The binder covers a mostly helical surface on a TerB family tellurite resistance protein from Runella sp. SP2. Leucines, isoleucines and aromatic rings lie there among polar and charged side chains. The binder, an 88-residue miniprotein, meets this surface mainly with its first and second helices.

Target sequence: MFNGCIEVRWGESLLALSFYNKTNMRMSPYIFSGLGSAAYALIKADGQERSLDSLSARYILLEQKPHGIQAINTFLLREHHNSTTEEAYHFAMDCFRKHRGKLTPEVKSKLLTVMEQIMEADNRISPREINFMEKFKDDLEKF

Starting binder: DIEVRIRIPDDDDEETRFVIIIFAILELMARVLSDFFDFDDIEDFLTEMTEEQIEAVLNGKPLTFTIDGIDIEITYEGNSLTMRLTRQ

In silico complex, binder last:
Amino acid sequence: MFNGCIEVRWGESLLALSFYNKTNMRMSPYIFSGLGSAAYALIKADGQERSLDSLSARYILLEQKPHGIQAINTFLLREHHNSTTEEAYHFAMDCFRKHRGKLTPEVKSKLLTVMEQIMEADNRISPREINFMEKFKDDLEKF
Amino acid sequence: DIEVRIRIPDDDDEETRFVIIIFAILELMARVLSDFFDFDDIEDFLTEMTEEQIEAVLNGKPLTFTIDGIDIEITYEGNSLTMRLTRQ
């Protein structure tokens, strides 16, 4: 990957990109499926009109690398099945539990950050959402 | 044989259209598959889907798979997204 005269600078950029891709590929797509189901559960637990909330969640989930597609697929599937909050939350926790070897502190922090982004995107933060996020954080720490 | 077709508007810039088409593919899959299969039956398939497969569909390569003896084909052509389900 090196070029003669400027390989050190180029190599550092290419190496960083290469390690970036490898690190992202180690994250489990099942963790992202869990994230999508948890995002659905958060929105469902709020009990508000979901049209605007769902759109924001879809956009935020799609942007997540490397497996944002898996997150949004699971979110949409939950919506079309009209799953209960409990079903979606339990699925998310099962995904995290089964893949706990991949739940580094960095990954857990990312999951929390994305869920907070979804909660905050609505310009309304309800007590139900706050309670949900406290439970989510506590449960996620058990893995 | 079942066929579902969605037409994609072509009046947005390329980046916006790319995002819209991705959402349309994902929405079509979730809606149609949820009518025929339980969540547990298709979750593993959706977990294995990659961005490369979605991009390939946008470039004219069909996405095909089989669930419970039903062949599923997703194609994108002429701003039209088509999903075809065929019983084996």
């Amino acid at each position: 990957m090196f070029n003669g005269c400027i390989e050190v600078r180029w190599g550092e950029s290419l190496l960083a990109l290469s390690f970036y891709n490898k690190t992202n590929m180690r994250m489990s797509p099942y963790i992202f499926s869990g994230l999508g189901s948890a995002a659905y559960a958060l929105i469902k637990a709020d009990g508000q009109e979901r049209s605007l909330d769902s759109l924001s969640a879809r956009y935020i989930l799609l942007e997540q690398k490397p497996h944002g597609i898996q997150a949004i697929n699971t979110f949409l599937l939950r919506e079309h099945h009209n799953s209960t909050t409990e079903e979606a939350y339990h699925f998310a926790m099962d995904c995290f539990r089964k893949h706990r070897g991949k739940l580094t502190p960095e990954v857990k922090s990312k999951l929390l950050t994305v869920m907070e982004q979804i909660m905050e995107a609505d310009n309304r933060i309800s007590p139900r959402e706050i309670n949900f996020m406290e439970k989510f954080k506590d449960d996620l720490e058990k893995f | 044989d079942i066929e579902v077709r969605i037409r994609i508007p072509d009046d947005d810039d390329e980046e916006t259209r790319f995002v819209i088409i991705i959402f349309a593919i994902l929405e079509l899959m979730a809606r149609v598959l949820s009518d025929f299969f339980d969540f547990d039956d298709i979750e593993d398939f959706l977990t294995e889907m990659t961005e490369e497969q979605i991009e390939a569909v946008l470039n004219g390569k069909p996405l095909t798979f089989t669930i419970d003896g039903i062949d599923i084909e997703i194609t994108y052509e002429g701003n039209s997204l088509t999903m075809r389900l065929t019983r084996q």

In the starting model, the binder's first helix runs from the target's R58, Y59 and L62 to its H80 and H81. The second helix lies against the target's N73, T74, L77 and F91, and the binder's E51, on the third helix, forms a salt bridge with the target's K65.

All structures and binding effects here are computed predictions, not measurements. Each variant carries one mutation in the binder and is compared with the parent, meaning the best design up to that point.

## Variant 1: S34G

The predicted binding outcome for S34G, relative to the parent, is a loss. In the parent, S34 on the first helix rests against the target's H80 and H81. Glycine removes that side chain and tends to loosen a helix, either of which could matter in this parent. The variant has no reliable docked model, so the cause stays uncertain.

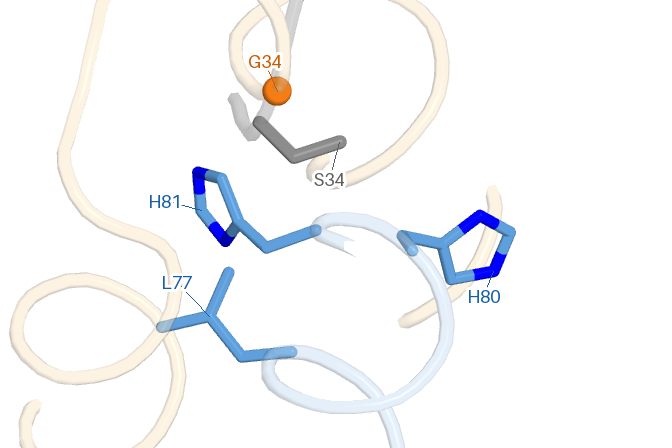
S34G laid onto the parent's pose, with the old side chain in gray, the new residue in orange and the target's L77, H80 and H81 in blue. These views use one predicted model apiece and draw its polar contacts as dashes; a bond that most other predictions lack is treated as absent in the text.

## Variant 2: I42L

In this binder, I42L is predicted to reduce binding. I42, on the second helix, leans on the target's L77, and with leucine the binder finds no convincing placement. The two residues are equal in size but branch differently, which suggests that shape matters here as well as hydrophobicity.

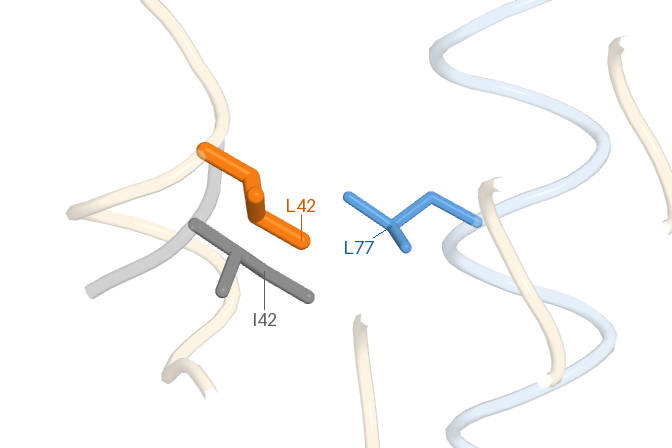
I42L beside the target's L77.

## Variant 3: F37Y

If the binder acquires F37Y, the complex is expected to be less stable. F37, in the loop after the first helix, makes a backbone hydrogen bond to the target's H81. Tyrosine could offer the same backbone, so this contact does not explain why the variant's position on the target becomes uncertain.

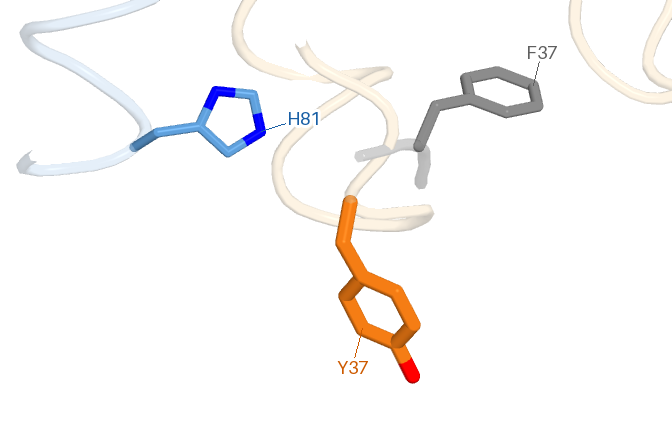
F37Y laid onto the parent's pose, near the target's H81.

## Variant 4: F37L

The F37L variant's modelled affinity is lower than the parent's, and again no dependable pose emerges. Since neither adding a hydroxyl nor replacing the ring is tolerated, phenylalanine may help shape the binder's own loop for its backbone bond to the target's H81.

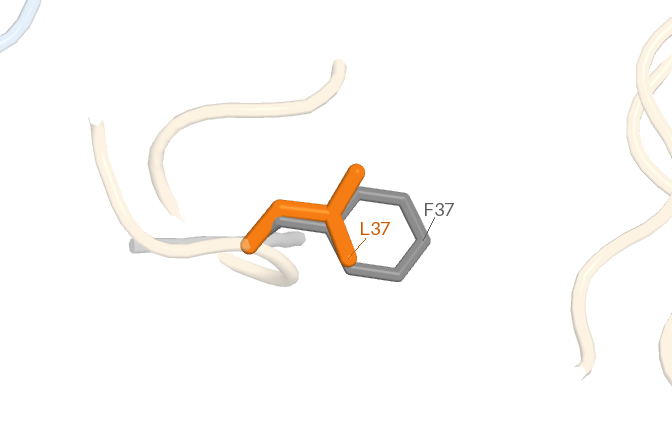
F37L laid onto the parent's pose, with no target residue near enough to draw.

## Variant 5: A30V

For A30V, the computed outcome is a loss of binding. A30 sits on the first helix against the target's L76 and H80. The valine variant cannot be placed with confidence; plausibly its extra methyl groups crowd a spot where the binder's helix comes close to the target.

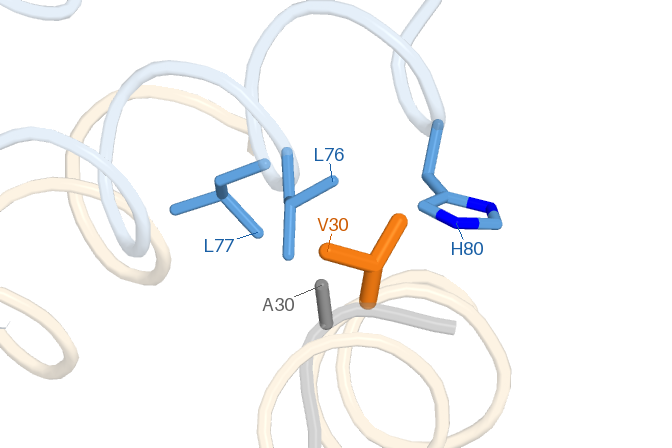
A30V laid onto the parent's pose, facing the target's L76, L77 and H80.

## Variant 6: E43N

E43N is predicted to boost binding. On the second helix, E43 lies against the target's F91, a poor partner for a negative charge. The shorter, neutral N43 instead hydrogen bonds to the target's S33 and T74 and touches L77. An amide can both donate and accept hydrogen bonds, which probably suits those hydroxyl-bearing residues.

The whole binder also shifts. Its V19 reaches the target's Y59, its S34 gains a hydrogen bond to H81, and its F39 gains contact with H81 while leaving T74. The hydrogen bonds from the binder's E27 to H80 and from its F37 backbone to H81 disappear. E43N is carried forward in the new parent.

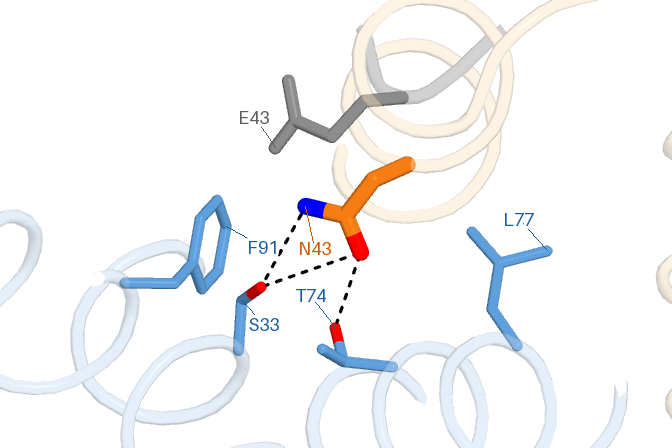
E43N with the old binder laid onto the new pose, among the target's S33, T74, L77 and F91.

## Variant 7: M49I

With M49I, the modelled complex is less stable. Position 49, in the loop after the second helix, keeps its backbone hydrogen bond to the target's Q70 with either residue. The pose shifts and brings the binder's L26 against the target's L76, but these contacts do not account for the decline.

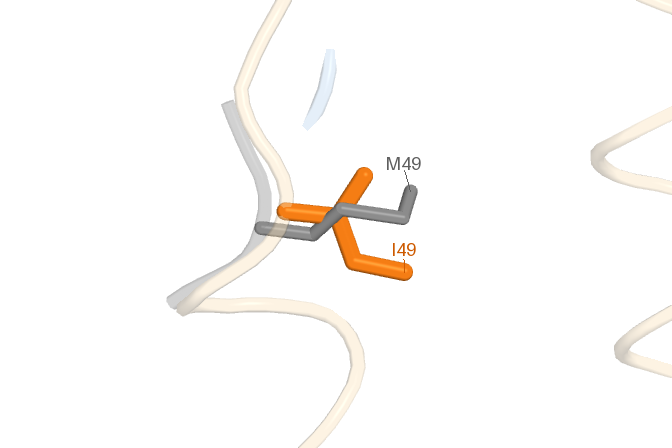
M49I with the old binder laid onto the new pose and no target residue close enough to show.

## Variant 8: A30L

The A30L variant appears, in prediction, to have lower affinity than the parent. A30 now touches the target's L77, and leucine reaches both L76 and L77. The binder moves, its L26 meeting L76 while its S34 stops packing against H81. As with valine, added bulk seems to disturb how the first helix sits.

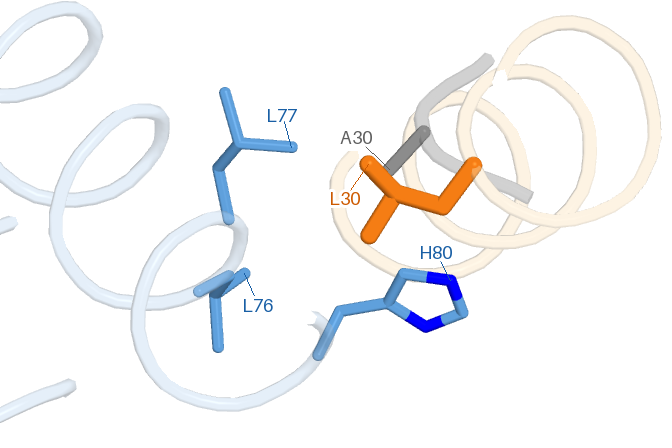
A30L with the old binder laid onto the new pose, next to the target's L76, L77 and H80.

## Variant 9: S34G

Against the present parent, the predicted outcome for S34G is a large gain. S34 touches and hydrogen bonds to the target's H81, whereas G34 bonds to it through the backbone. The binder's D35 gains backbone and side-chain hydrogen bonds to H80, and its F37 recovers the backbone bond to H81. Some packing is given up: the binder's F23, A30 and F39 leave the target's I72, L77 and H81, respectively.

Removing the side chain probably lets the end of the helix nestle against the histidines. The same mutation is unfavorable in the starting binder, which differs from this parent only at position 43, so its benefit depends on E43N, perhaps through the shifted pose. The parent now carries both mutations.

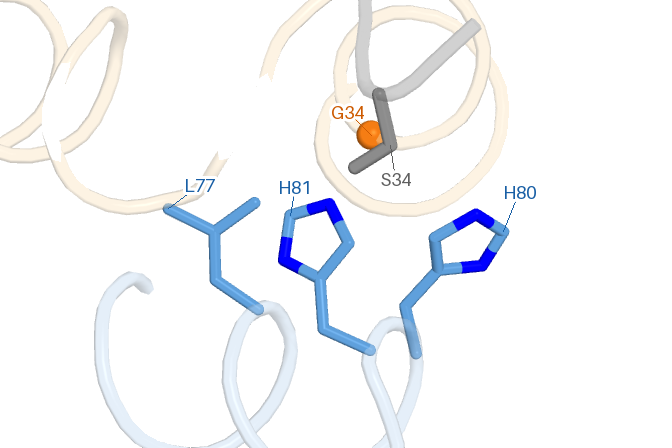
S34G beside the target's L77, H80 and H81.

## Variant 10: F23R

In this binder, F23R sharply reduces predicted binding. The ring of F23, on the first helix, lies against the target's R58, Y59 and L62. Arginine would replace that flat, nonpolar surface and bring a positive charge near R58, which may be why no credible complex is found.

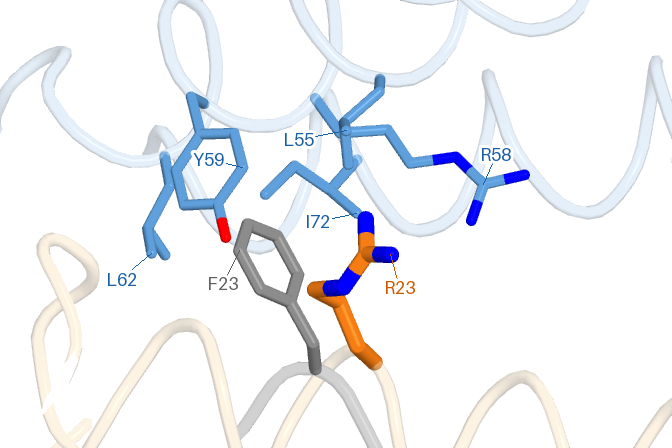
F23R laid onto the parent's pose, among the target's L55, R58, Y59, L62 and I72.

## Variant 11: T50N

Should the binder acquire T50N, the complex is expected to be about as stable as before. The loop residue T50 only grazes the target's Q70, and asparagine makes no consistent contact. The binder's E51 gains a hydrogen bond to the target's H67 without evident benefit, and the parent stays.

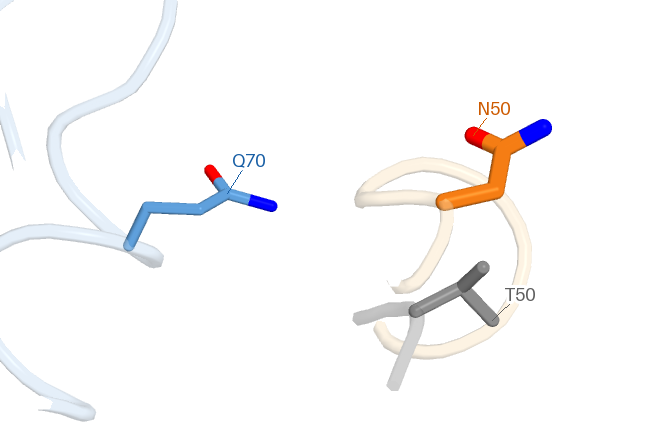
T50N near the target's Q70.

## Variant 12: F39H

The F39H variant's computed affinity is far below the parent's. F39, on the second helix, fits among the target's T74, L77, R78 and F91. Histidine is also a ring, but a smaller and more polar one, and the variant has no trustworthy pose. This site seems to need a broad hydrophobic face.

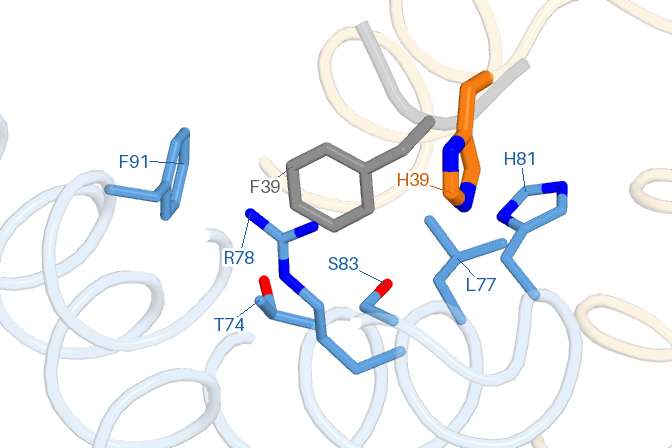
F39H laid onto the parent's pose, with the target's T74, L77, R78, H81, S83 and F91.

## Variant 13: V19I

The predicted outcome for V19I is essentially a wash. On the first helix, valine touches the target's Y59, while isoleucine merely brushes L62. This contact appears to be peripheral, and the parent keeps valine.

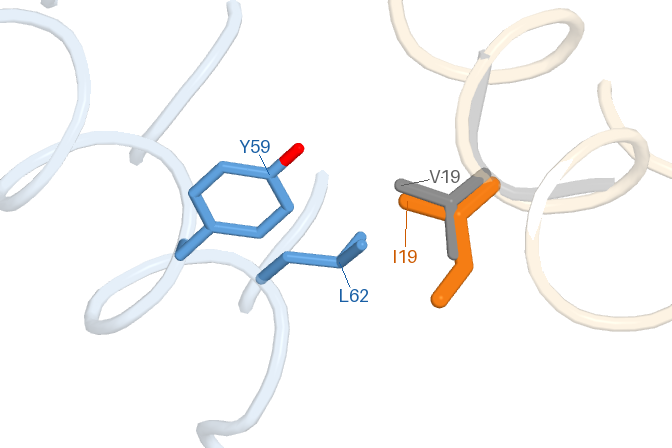
V19I with the old binder laid onto the new pose, by the target's Y59 and L62.

## Variant 14: L46S

L46S is predicted to weaken binding greatly. L46, on the second helix, presses against the target's N73 and L77 and makes a backbone hydrogen bond to N73. Small, polar serine probably leaves that space unfilled, and the model no longer settles on a clear pose.

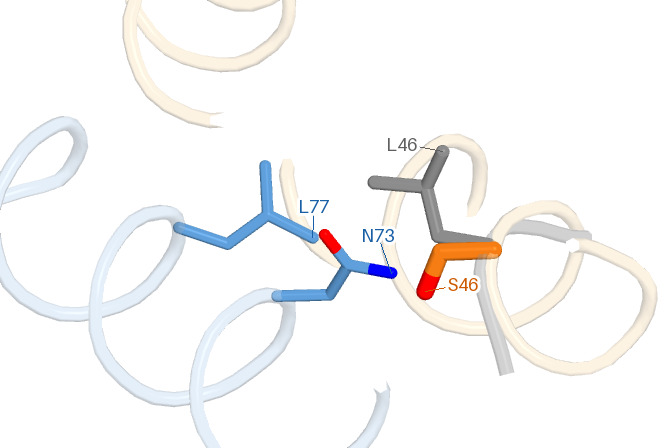
L46S laid onto the parent's pose, opposite the target's N73 and L77.

## Variant 15: L46V

With L46V, the complex is expected to be much less stable, and its arrangement is again uncertain. Valine is hydrophobic, but it is shorter than leucine and less comfortable in a helix. Together with serine, it suggests that the binder needs leucine's reach toward the target's N73 and L77.

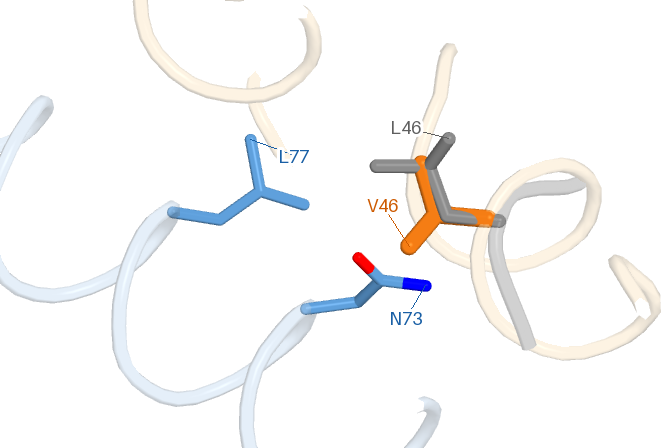
L46V laid onto the parent's pose, with the target's N73 and L77.

## Variant 16: A30V

On the current parent, A30V gives a far lower modelled affinity. Alanine here touches the target's L76; valine touches L76, L77 and H80, and the binder's F23 regains I72. More contact need not mean a better fit. Every enlargement tried at position 30 is unfavorable, consistent with a space that best suits a methyl group.

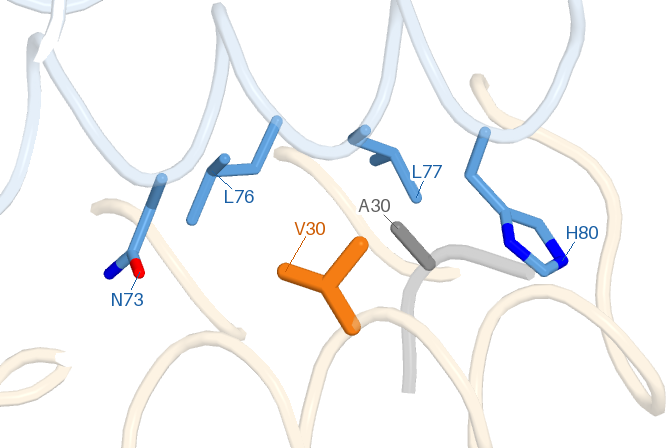
A30V facing the target's N73, L76, L77 and H80.

## Variant 17: T47V

The computed binding outcome for T47V is a large loss. On the second helix, both residues lie against the target's P29, Y30 and Q70. Valine adds a backbone hydrogen bond to Q70, but the binder's L46 loses its backbone bond to N73. Swapping a hydroxyl for a methyl may disturb the local backbone, though the contacts hardly explain so large an effect.

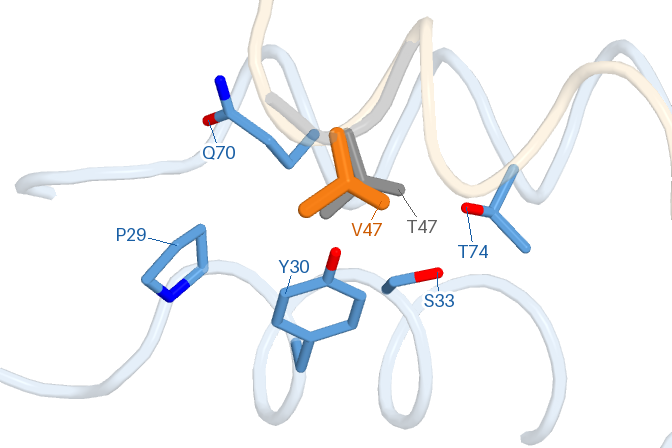
T47V among the target's P29, Y30, S33, Q70 and T74.

## Variant 18: E48F

In this binder, E48F is predicted to cut binding severely. E48, at the end of the second helix, rests on the target's Y30 and hydrogen bonds to it. Phenylalanine cannot make that side-chain bond, and no well-defined complex emerges. The polar pairing seems to be worth more than a possible ring-to-ring contact.

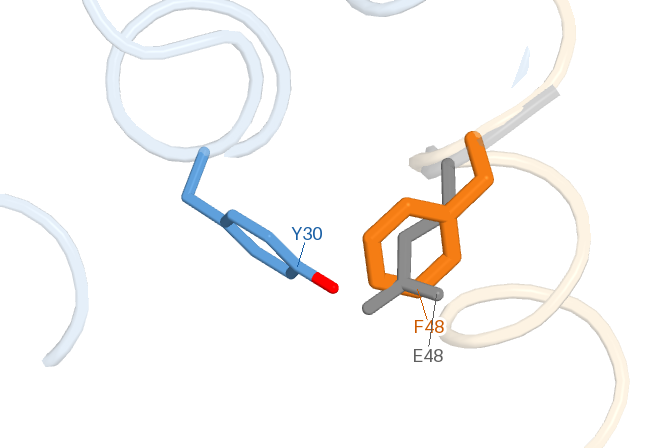
E48F laid onto the parent's pose, beside the target's Y30.

## Variant 19: G34Y

If the binder takes on G34Y, the modelled complex becomes much less stable. Tyrosine lies against the target's H80 and H81, but glycine's backbone bond to H81 is gone, as are the bonds from the binder's D35 to H80 and its F37 to H81. The ring likely holds the backbone away from the histidines.

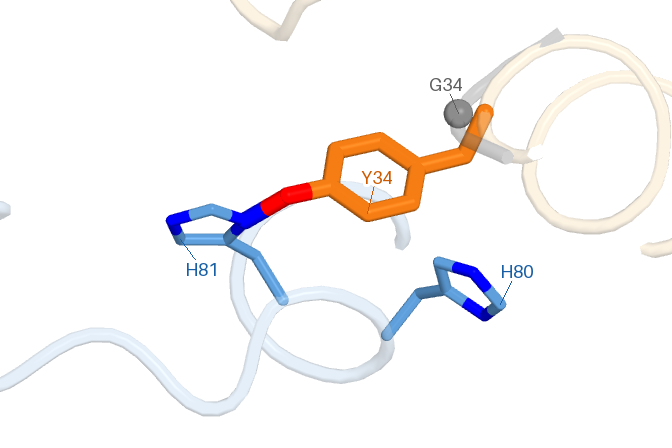
G34Y with the old binder laid onto the new pose, against the target's H80 and H81.

## The final design

The best design overall carries E43N and S34G. Its interface is modelled with confidence, and it is predicted to bind far better than the starting binder.

Final binder: DIEVRIRIPDDDDEETRFVIIIFAILELMARVLGDFFDFDDINDFLTEMTEEQIEAVLNGKPLTFTIDGIDIEITYEGNSLTMRLTRQ

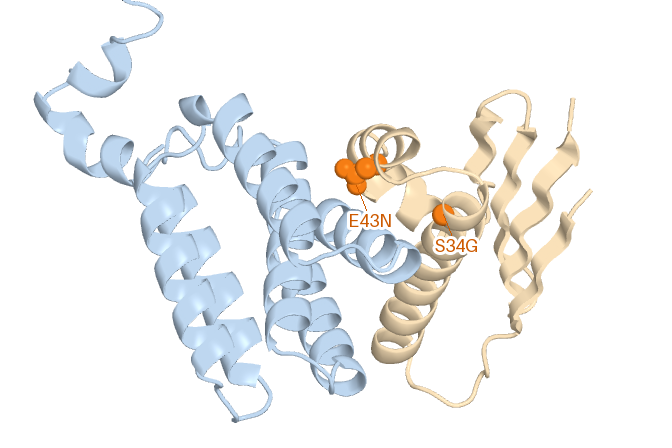
The whole final complex, with the target in pale blue, the binder in pale orange and the changed positions as orange spheres.

## What this target wants

The predictions favor well-fitted hydrophobic side chains at the heart of the interface. The binder's F23 covers the target's R58, Y59 and L62, its F39 sits among T74, L77, R78 and F91, and its I42 and L46 both meet L77. The binder's L26 and I54 against the target's I69, and the salt bridges from E27 to R58 and E51 to K65, are also present but untested.

Near the target's L76, H80 and H81, the predictions favor small binder residues: alanine at 30 and, once N43 is present, glycine at 34, which goes with hydrogen bonds from G34, D35 and F37 to the histidines. On the binder's second helix, they favor asparagine at 43 for the target's S33 and T74, threonine at 47, and glutamate at 48 for Y30. Binder positions 19 and 50 tolerate the conservative changes tried.

The models argue against bulk at binder positions 30 and 34, charge or polarity at 23 and 39, shorter side chains at 46, and nonpolar replacements at 47 and 48. They also favor keeping F37, I42 and M49, where even similar residues lower predicted binding.